# Antibody variants against sulfur carrier protein ThiS

The target is ThiS from Natrialbaceae: MQVTCELYGPLREAAGGKSHDREVDADATVGDVFKSLADESPELEQLLFDDDGFSESVTVMQNGRNVVFEDGPETPVADGDVLAASPPAEGG

The first template is an antibody Fv, its heavy (HC) and light (LC) chains each numbered sequentially: VH: QITLKESGPTLVKPTQTLTLTCTVSGFSLTSYQMNWIRQPPGKALEWLGVINTKGNTHYNAAFMSRLTITKDNSKNQVVLTMNNMDPVDTATYYCARMGAGGEPNAMDYWGQGTLVTVSS VL: DIQMTQSPSSLSASVGDRVTITCKASQDVGIDVAWYQQKPGKAPKLLIYDASSRFTGVPDRFSGSGYGTDFTFTISSLQPEDIATYFCQQLHYAPATFGQGTKLEIK

Co-folded model of the target and the binder:
């Protein structure tokens, strides 16, 4: 199945572009998709992940919903999903 | 019947570590995410963090240096550990559930809460 | 962090009145807003999720609307048992921040 990854700010720079199409297995998770991107960029890996999941310094969305309030990195993906990763929301 | 119940000490001295246990029934911790929220007396609710069905956590950055959430699926227990307690941490502490995949995207059932007072 | 600003902070109304409470998010949160009712000494109860969807068992006098930054919660005909504090919460960004609450009283 196919998913689209959108990357913003420093993540966009580290990934070499905003939009990345990925072909993934039917049982893939949001974490698996971003890990496949990060395998191609050590800088992106360091920005996206800490020891145990997505860095708390980034926001990861699936179809406009924050994965923190779904299943985090273990959130299943579906064909045609749009995943996004961005720096934290400004203001606080 | 869905129930959540917070248990632990009601009085803690400054600098001590708080440990609270949320015991659940009527649902499985393998199917629902668990949140901790607190409410200082007369103030707004504060979200502390979440542990998902697979045991991954996400913490409110304001607390993450002293906050740990763990769970034991077989015991139906979720545990909050908060180090270095201070009188400003006096609050009612709640556990609350959220569906896997965020459906509904809200804390749909809450425990009764437990008041924790931090005082000399 | 996203600030959720509720208006008004307190409200007094008569039984049968239409009551409206608003929340303004400091940034676009889509429809990721929930509304809770909290009675004194009790845990919050979920009323509305996804800005406008009523939770199971919630009477239809409770409704919500909004998108982006401006959200409205309405009680169409106030009942005596609706005396409570009402909170909004956004669940678009972590931490999932709450509004400061609106205390509703019957006059």
């Amino acid at each position: 199945m196919q998913v689209t990854c959108e990357l913003y700010g420093p993540l966009r720079e580290a990934a070499g572009g905003k939009s990345h199409d990925r072909e993934v297995d039917a049982d893939a998770t949001v974490g698996d998709v971003f890990k496949s991107l990060a395998d191609e960029s050590p800088e992106l890996e360091q920005l996206l992940f800490d020891d145990d999941g997505f860095s708390e310094s980034v926001t990861v969305m699936q179809n406009g919903r924050n994965v923190v309030f779904e299943d985090g990195p273990e959130t299943p993906v579906a064909d045609g999903d749009v995943l996004a990763a961005s720096p934290p929301a400004e203001g606080g | 019947q869905i129930t959540l119940k917070e248990s632990g000490p009601t009085l803690v001295k400054p600098t001590q570590t708080l440990t609270l246990t949320c015991t659940v029934s009527g649902f499985s911790l393998t199917s629902y995410q668990m949140n901790w929220i607190r409410q200082p007396p007369g103030k707004a609710l504060e979200w502390l963090g979440v542990i998902n069905t697979k045991g991954n956590t996400h913490y409110n950055a304001a607390f993450m240096s002293r906050l740990t959430i763990t769970k034991d699926n077989s015991k139906n227990q979720v545990v909050l550990t908060m180090n270095n307690m201070d009188p400003v941490d006096t609050a009612t502490y709640y556990c609350a559930r959220m569906g896997a995949g965020g459906e509904p995207n809200a804390m749909d059932y809450w425990g009764q809460g437990t008041l924790v007072t931090v005082s000399s | 962090d996203i600030q959720m600003t509720q208006s008004p902070s307190s409200l007094s109304a008569s039984v049968g009145d239409r009551v409206t409470i608003t929340c303004k998010a400091s940034q676009d949160v889509g429809i990721d807003v929930a509304w809770y009712q909290q009675k004194p000494g009790k845990a919050p109860k979920l009323l509305i999720y996804d800005a406008s969807s009523r939770f199971t068992g919630v009477p239809d006098r409770f409704s919500g609307s909004g998108y982006g930054t401006d959200f409205t919660f309405t009680i169409s005909s106030l009942q005596p048992e609706d005396i409570a504090t009402y909170f909004c919460q956004q669940l678009h960004y972590a931490p999932a921040t709450f509004g400061q609450g609106t205390k509703l009283e019957i006059k």

Every structure and binding outcome here comes from prediction, not measurement.

## Around the target's F69 loop

Is a variant with HC Q33E and LC A96V predicted to bind at least as well as the template? No, it falls far short. In the template, HC Q33 hydrogen-bonds to the backbone of target F69 and E70, and LC A96 rests against F69. The variant cannot be placed reliably. An acid near target E70 and D71, or crowding at F69, could be responsible.

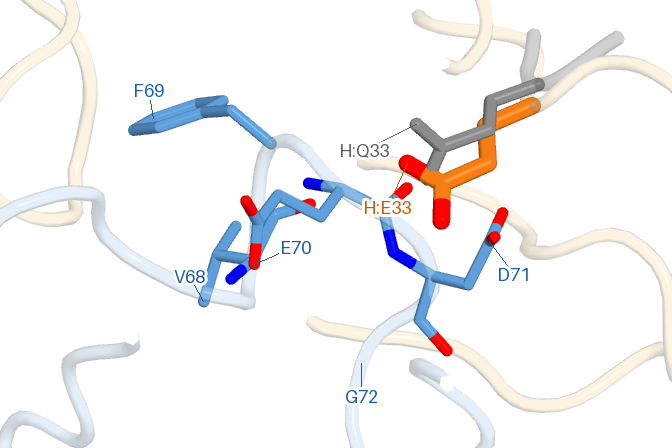
HC Q33E laid onto the template's pose, with the old side chain gray, the new one orange and target V68 through G72 blue. Throughout, dashed lines are the polar contacts of just the one model drawn; the text counts only contacts that most of the models share.

Does predicted binding survive HC N105F intact? Yes, and it improves. The asparagine in CDR-H3 only grazes target R65 and F69, whereas phenylalanine packs against both, probably filling spare room. HC T53 and N56 gain hydrogen bonds to target D71 and E74 respectively, while HC G102 loses its backbone bond to F69. This variant becomes the template.

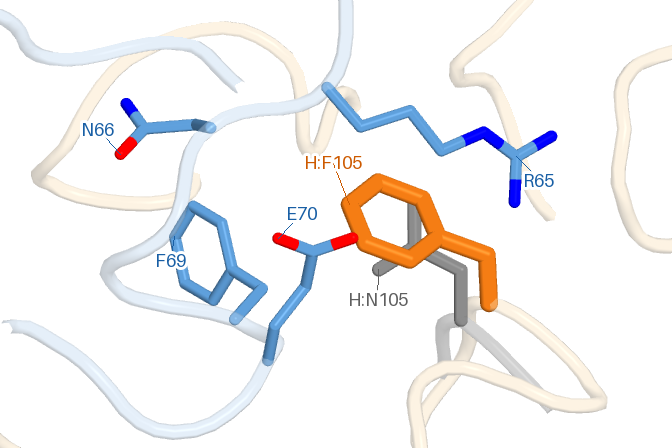
HC N105F beside target R65, N66, F69 and E70.

Is the variant with HC M34V and K54A predicted to be the better binder? Yes, it ranks higher. HC position 34 has no steady target contact before or after, and alanine at HC 54 touches target E74 as lysine does. HC H58 gains contact with target E56, but the contacts offer no clear explanation. Both changes enter the template.

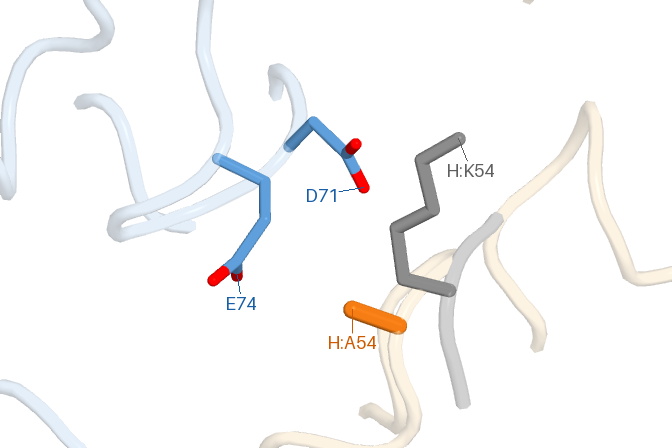
HC K54A with target D71 and E74.

Does HC Q33L clear the bar set by this template? No, its predicted binding falls short. The glutamine now hydrogen-bonds to the backbone of target V68 and E70 and touches D71. Leucine lies against F69 and E70, but its side chain cannot hydrogen-bond, which probably leaves the loop's backbone without a partner.

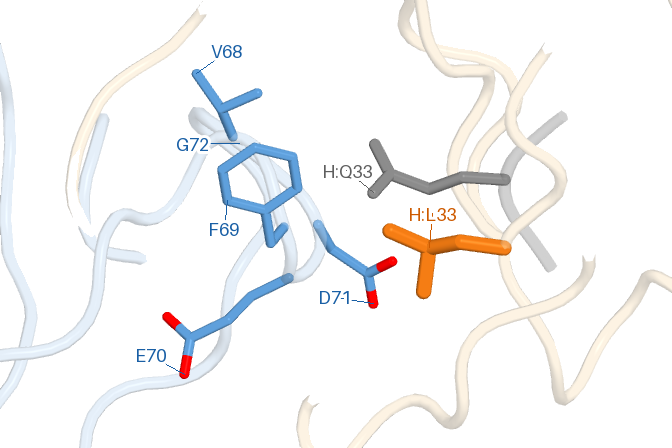
HC Q33L beside target V68 through G72.

Does modelled binding hold up under HC Y59H? Yes, it stays about the same. Tyrosine only brushes target E56, while histidine hydrogen-bonds to it through both backbone and side chain. HC N52 and N56 lose their bonds to target E74, perhaps cancelling the gain. The template keeps tyrosine.

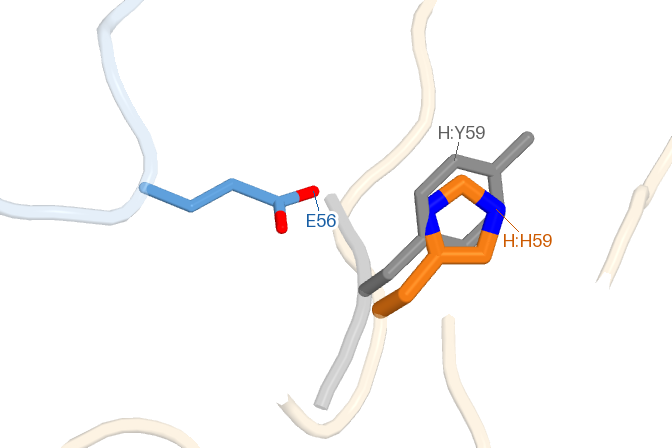
HC Y59H with target E56.

Is HC G102N expected to give a better binder? No, a far worse one. This CDR-H3 glycine skims target F69 and E70; asparagine makes no lasting contact, and HC W47 loses target V68. The CDR may need glycine's small size or backbone freedom here.

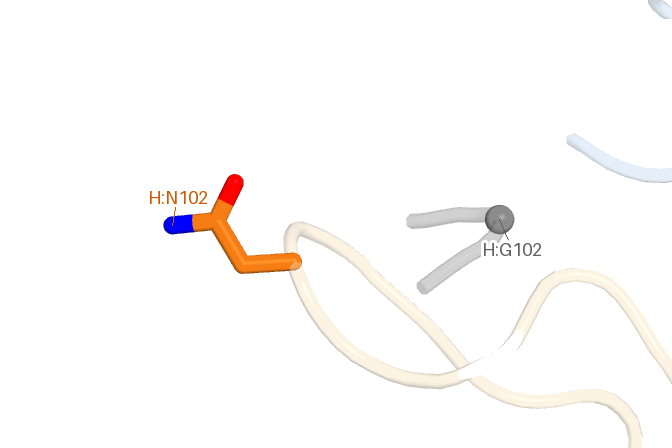
HC G102N, with the template laid onto the variant's pose and no target residue close enough to draw.

## CDR-L3 and the surrounding contacts

Does a variant with LC L91I and H92F at least match the template? No, it is predicted to fall far below. LC 91 still meets target F69, and LC 92 keeps its packing against M61 and its backbone bond to N66. Elsewhere, contacts shift: HC Q33 gains target F69, for example, while HC W47 loses V68 and HC N52 and T53 lose bonds to E74 and D71. Isoleucine's branching near the backbone may disturb the fit, though neither change is isolated.

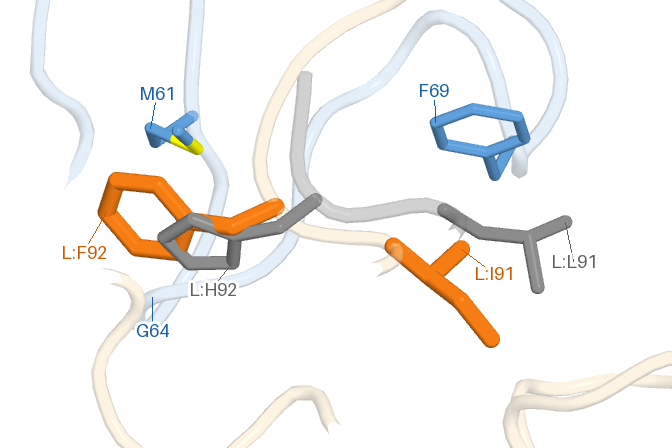
LC L91I and H92F with target M61, G64 and F69.

Does predicted binding come through HC Q33N and LC L91F intact? No, it weakens. The shorter amide at HC 33 keeps the bond to target E70's backbone but loses V68 and D71. LC F91 contacts target F69, as leucine does. Lost reach at HC 33 is a plausible cause, but the bulkier ring may contribute.

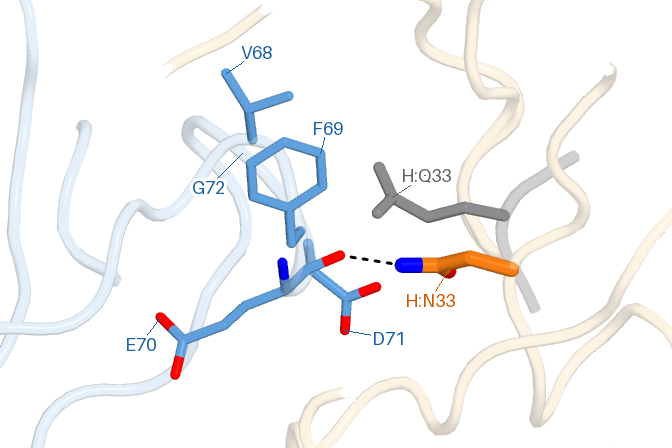
HC Q33N beside target V68 through G72.

Are LC Y93N and A96I predicted to improve on the template? No, the variant is far worse. The template's LC Y93 spreads over target T59, M61 and A89, and LC A96 sits against F69. No trustworthy pose emerges for the variant, so lost aromatic packing and crowding at F69 remain only possible reasons.

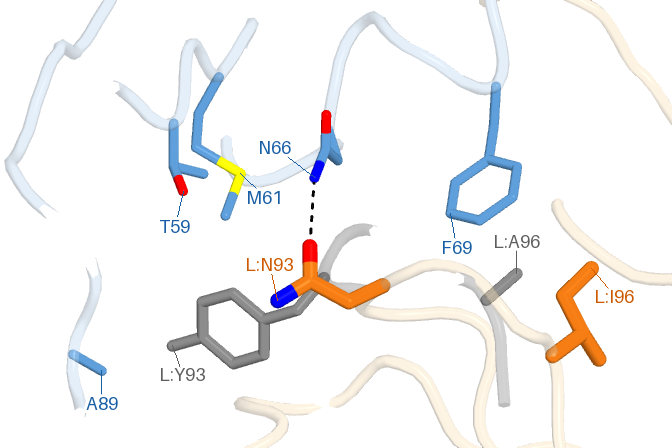
LC Y93N and A96I with target T59, M61, N66, F69 and A89.

Does the variant with HC T53R and LC Y93G reach the template's predicted level? No, it misses by a wide margin. Arginine trades threonine's hydrogen bonds to target D71 for a salt bridge. Glycine gives up the tyrosine's packing and only grazes target N66 and F69, while LC A94 loses V68. The salt bridge apparently cannot make up for these losses.

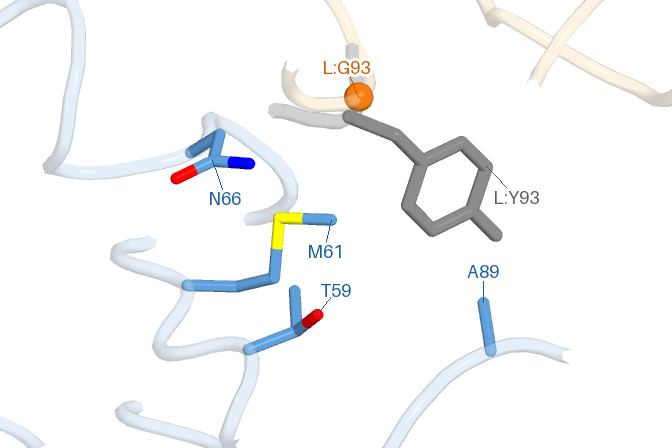
LC Y93G with target T59, M61, N66 and A89.

Does computed binding withstand HC V50E? No, it weakens sharply. Valine makes only slight contact with target V68, yet the glutamate variant has no dependable pose. A likely reason is that a longer, charged side chain fits poorly beside the hydrophobic V68 and F69.

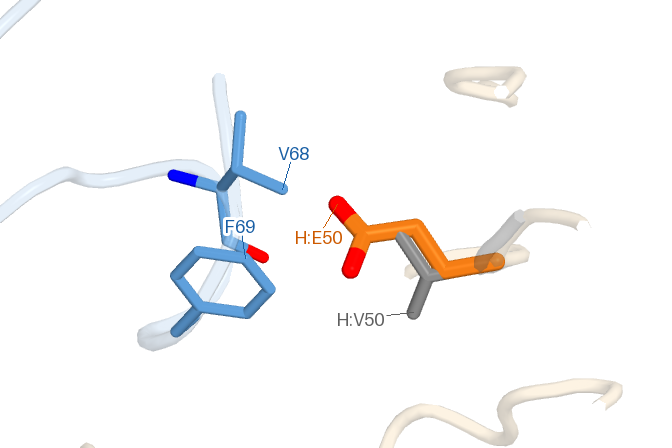
HC V50E laid onto the template's pose, near target V68 and F69.

Is the variant with LC D32E and A94W the better predicted binder? No, it ranks far lower. In the template, LC D32 forms a salt bridge with target R65, and LC A94 touches V68. The variant's placement is too uncertain to read contacts from. Tryptophan may be too large, or the longer acid may misalign the bridge.

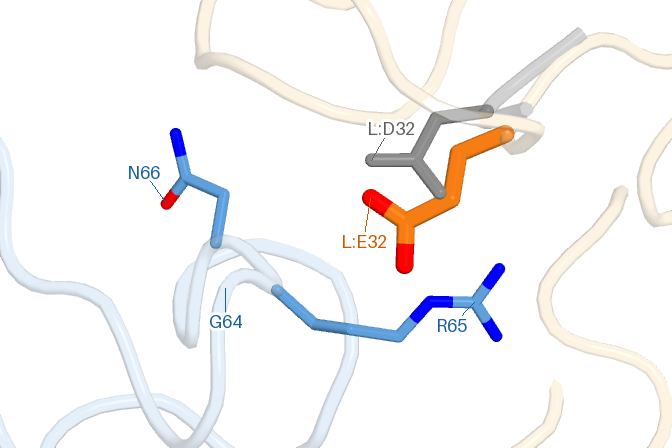
LC D32E laid onto the template's pose, near target G64, R65 and N66.

## CDR-H2, CDR-H3 and target D71

Do HC N52W and LC G30S together meet the template's standard? Yes, and they are predicted to surpass it. HC N52 bonds to target E74 and the backbone of D71. Tryptophan instead bonds to the backbone of V68 and lies across V68, D71, G72 and P73. HC A100 gains packing and a backbone bond with D71, while HC A54 and N56 let go of E74. LC 30 has no steady contact either way, so the broad ring is the likelier contributor, though it is not tested alone. Both changes join the template.

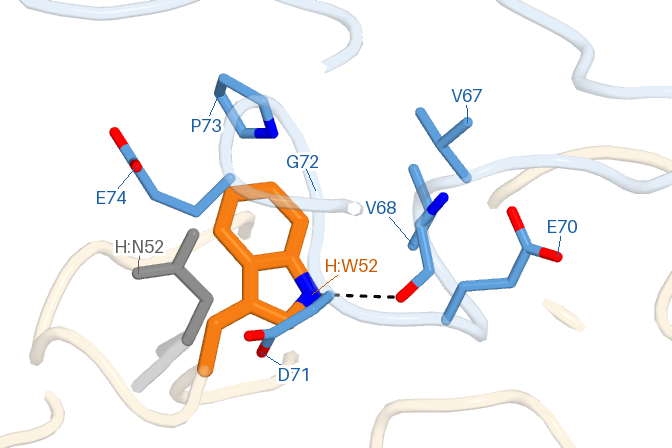
HC N52W with target V67, V68 and E70 through E74.

Is modelled binding preserved with HC T53H and G102V? No, it drops steeply. Histidine keeps threonine's packing and side-chain bond with target D71 but loses the backbone bond. Valine loses glycine's light touch on target F69, and HC A100 parts from D71. This fits a need for glycine at HC 102, although histidine may share the blame.

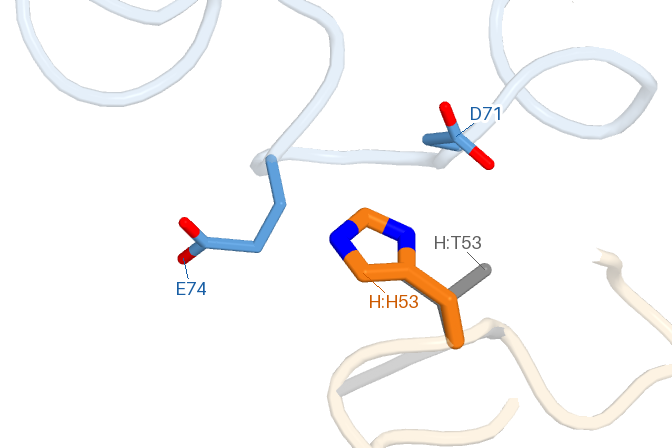
HC T53H with target D71 and E74.

Are HC A100D and LC H92Y expected to make a better binder? No, a comparable one. Aspartate loses alanine's contacts with target D71, while tyrosine keeps histidine's packing against M61 and backbone bond to N66. The HC A100 contacts seem dispensable, unless tyrosine compensates. Neither change is kept.

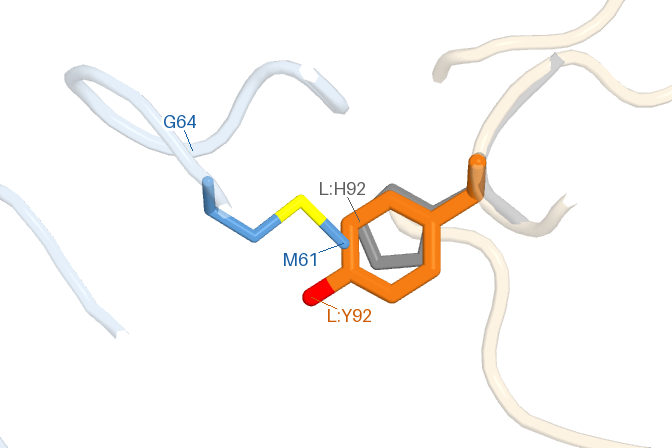
LC H92Y with target M61 and G64.

## The target's tail, R65 and V68

Is LC Q27N predicted to be at least as good as the template? Yes, it matches it. Glutamine bonds to the backbone of target E90, whereas asparagine touches G91 and bonds to its backbone. The target's tail appears to accommodate either amide. The template keeps glutamine.

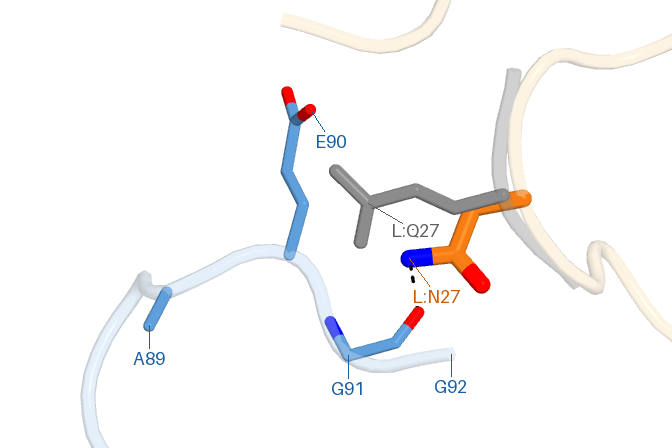
LC Q27N beside target A89 through G92.

Does predicted binding survive HC H58R and F105Y? Yes, essentially unchanged. Arginine keeps histidine's contact with target V68 and also reaches E56. Tyrosine preserves the ring's packing against target R65 and F69 and adds a bond to N66's backbone, while LC A94 loses F69. The added contacts bring no clear net gain, and the template stands.

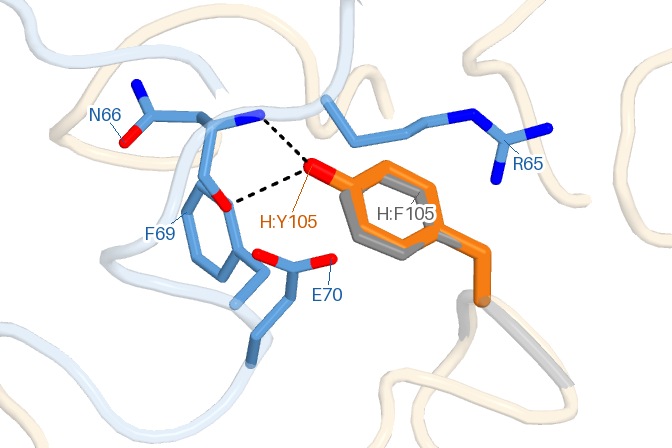
HC F105Y with target R65, N66, F69 and E70.

Is the variant with HC W52R and LC D32F predicted to bind better? No, far worse. Arginine retains tryptophan's contacts except with target P73, and phenylalanine replaces the salt bridge to R65 with packing against G64 and R65. Among other shifts, HC Q33 loses its bond to target V68. Losing the charge pair may be costly, but its effect cannot be separated from losing the tryptophan.

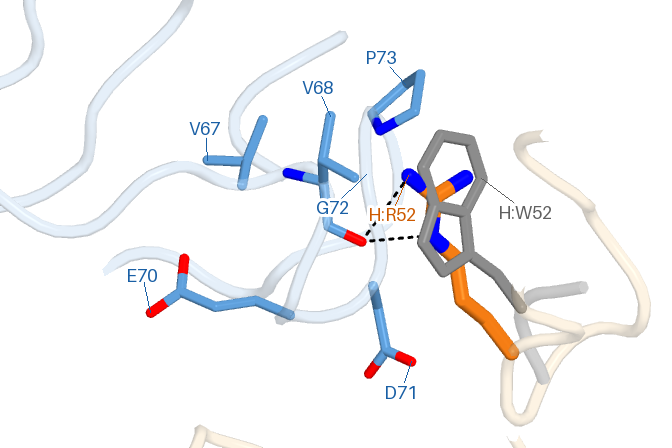
HC W52R with target V67, V68 and E70 through P73.

## The whole interface

The best design carries HC M34V, N52W, K54A and N105F with LC G30S. It is predicted to bind far better than the start, and its interface is modelled with confidence.

Its sequence is: VH: QITLKESGPTLVKPTQTLTLTCTVSGFSLTSYQVNWIRQPPGKALEWLGVIWTAGNTHYNAAFMSRLTITKDNSKNQVVLTMNNMDPVDTATYYCARMGAGGEPFAMDYWGQGTLVTVSS VL: DIQMTQSPSSLSASVGDRVTITCKASQDVSIDVAWYQQKPGKAPKLLIYDASSRFTGVPDRFSGSGYGTDFTFTISSLQPEDIATYFCQQLHYAPATFGQGTKLEIK

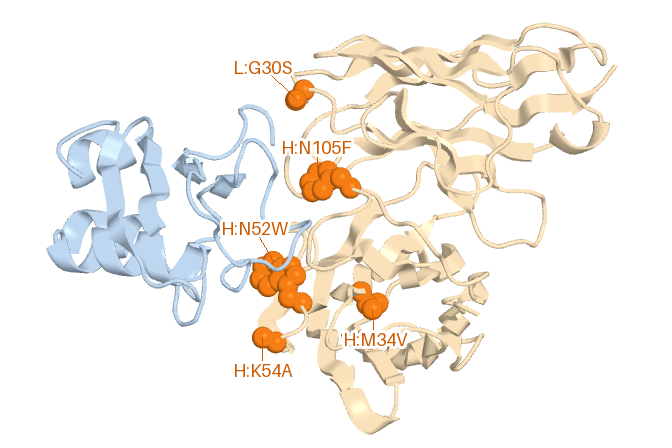
The final complex, with the target pale blue, the binder pale orange and side chains that differ from the start as orange spheres.

The predictions favor a binder that encloses target V68 and F69 in hydrophobic side chains while satisfying the loop's backbone. That means glutamine at HC 33 for hydrogen bonds, tryptophan at HC 52 along the loop, and an aromatic ring at HC 105 against target R65 and F69. HC W47 and M98 and LC L91, A94 and A96 complete the enclosure. Around it, the favored designs keep HC T53 on target D71, LC Y93 on T59 and A89, and LC D32 and D50 paired with R65.

HC 59 and LC 27 tolerate the changes tried, as do HC 58, HC 100 and LC 92 within pairs. The predictions argue most directly against leucine at HC 33, glutamate at HC 50 and replacing glycine at HC 102. On the less certain evidence of paired changes, they also disfavor enlarging LC A94 or A96, replacing LC L91 or D32, and removing the ring at LC 93.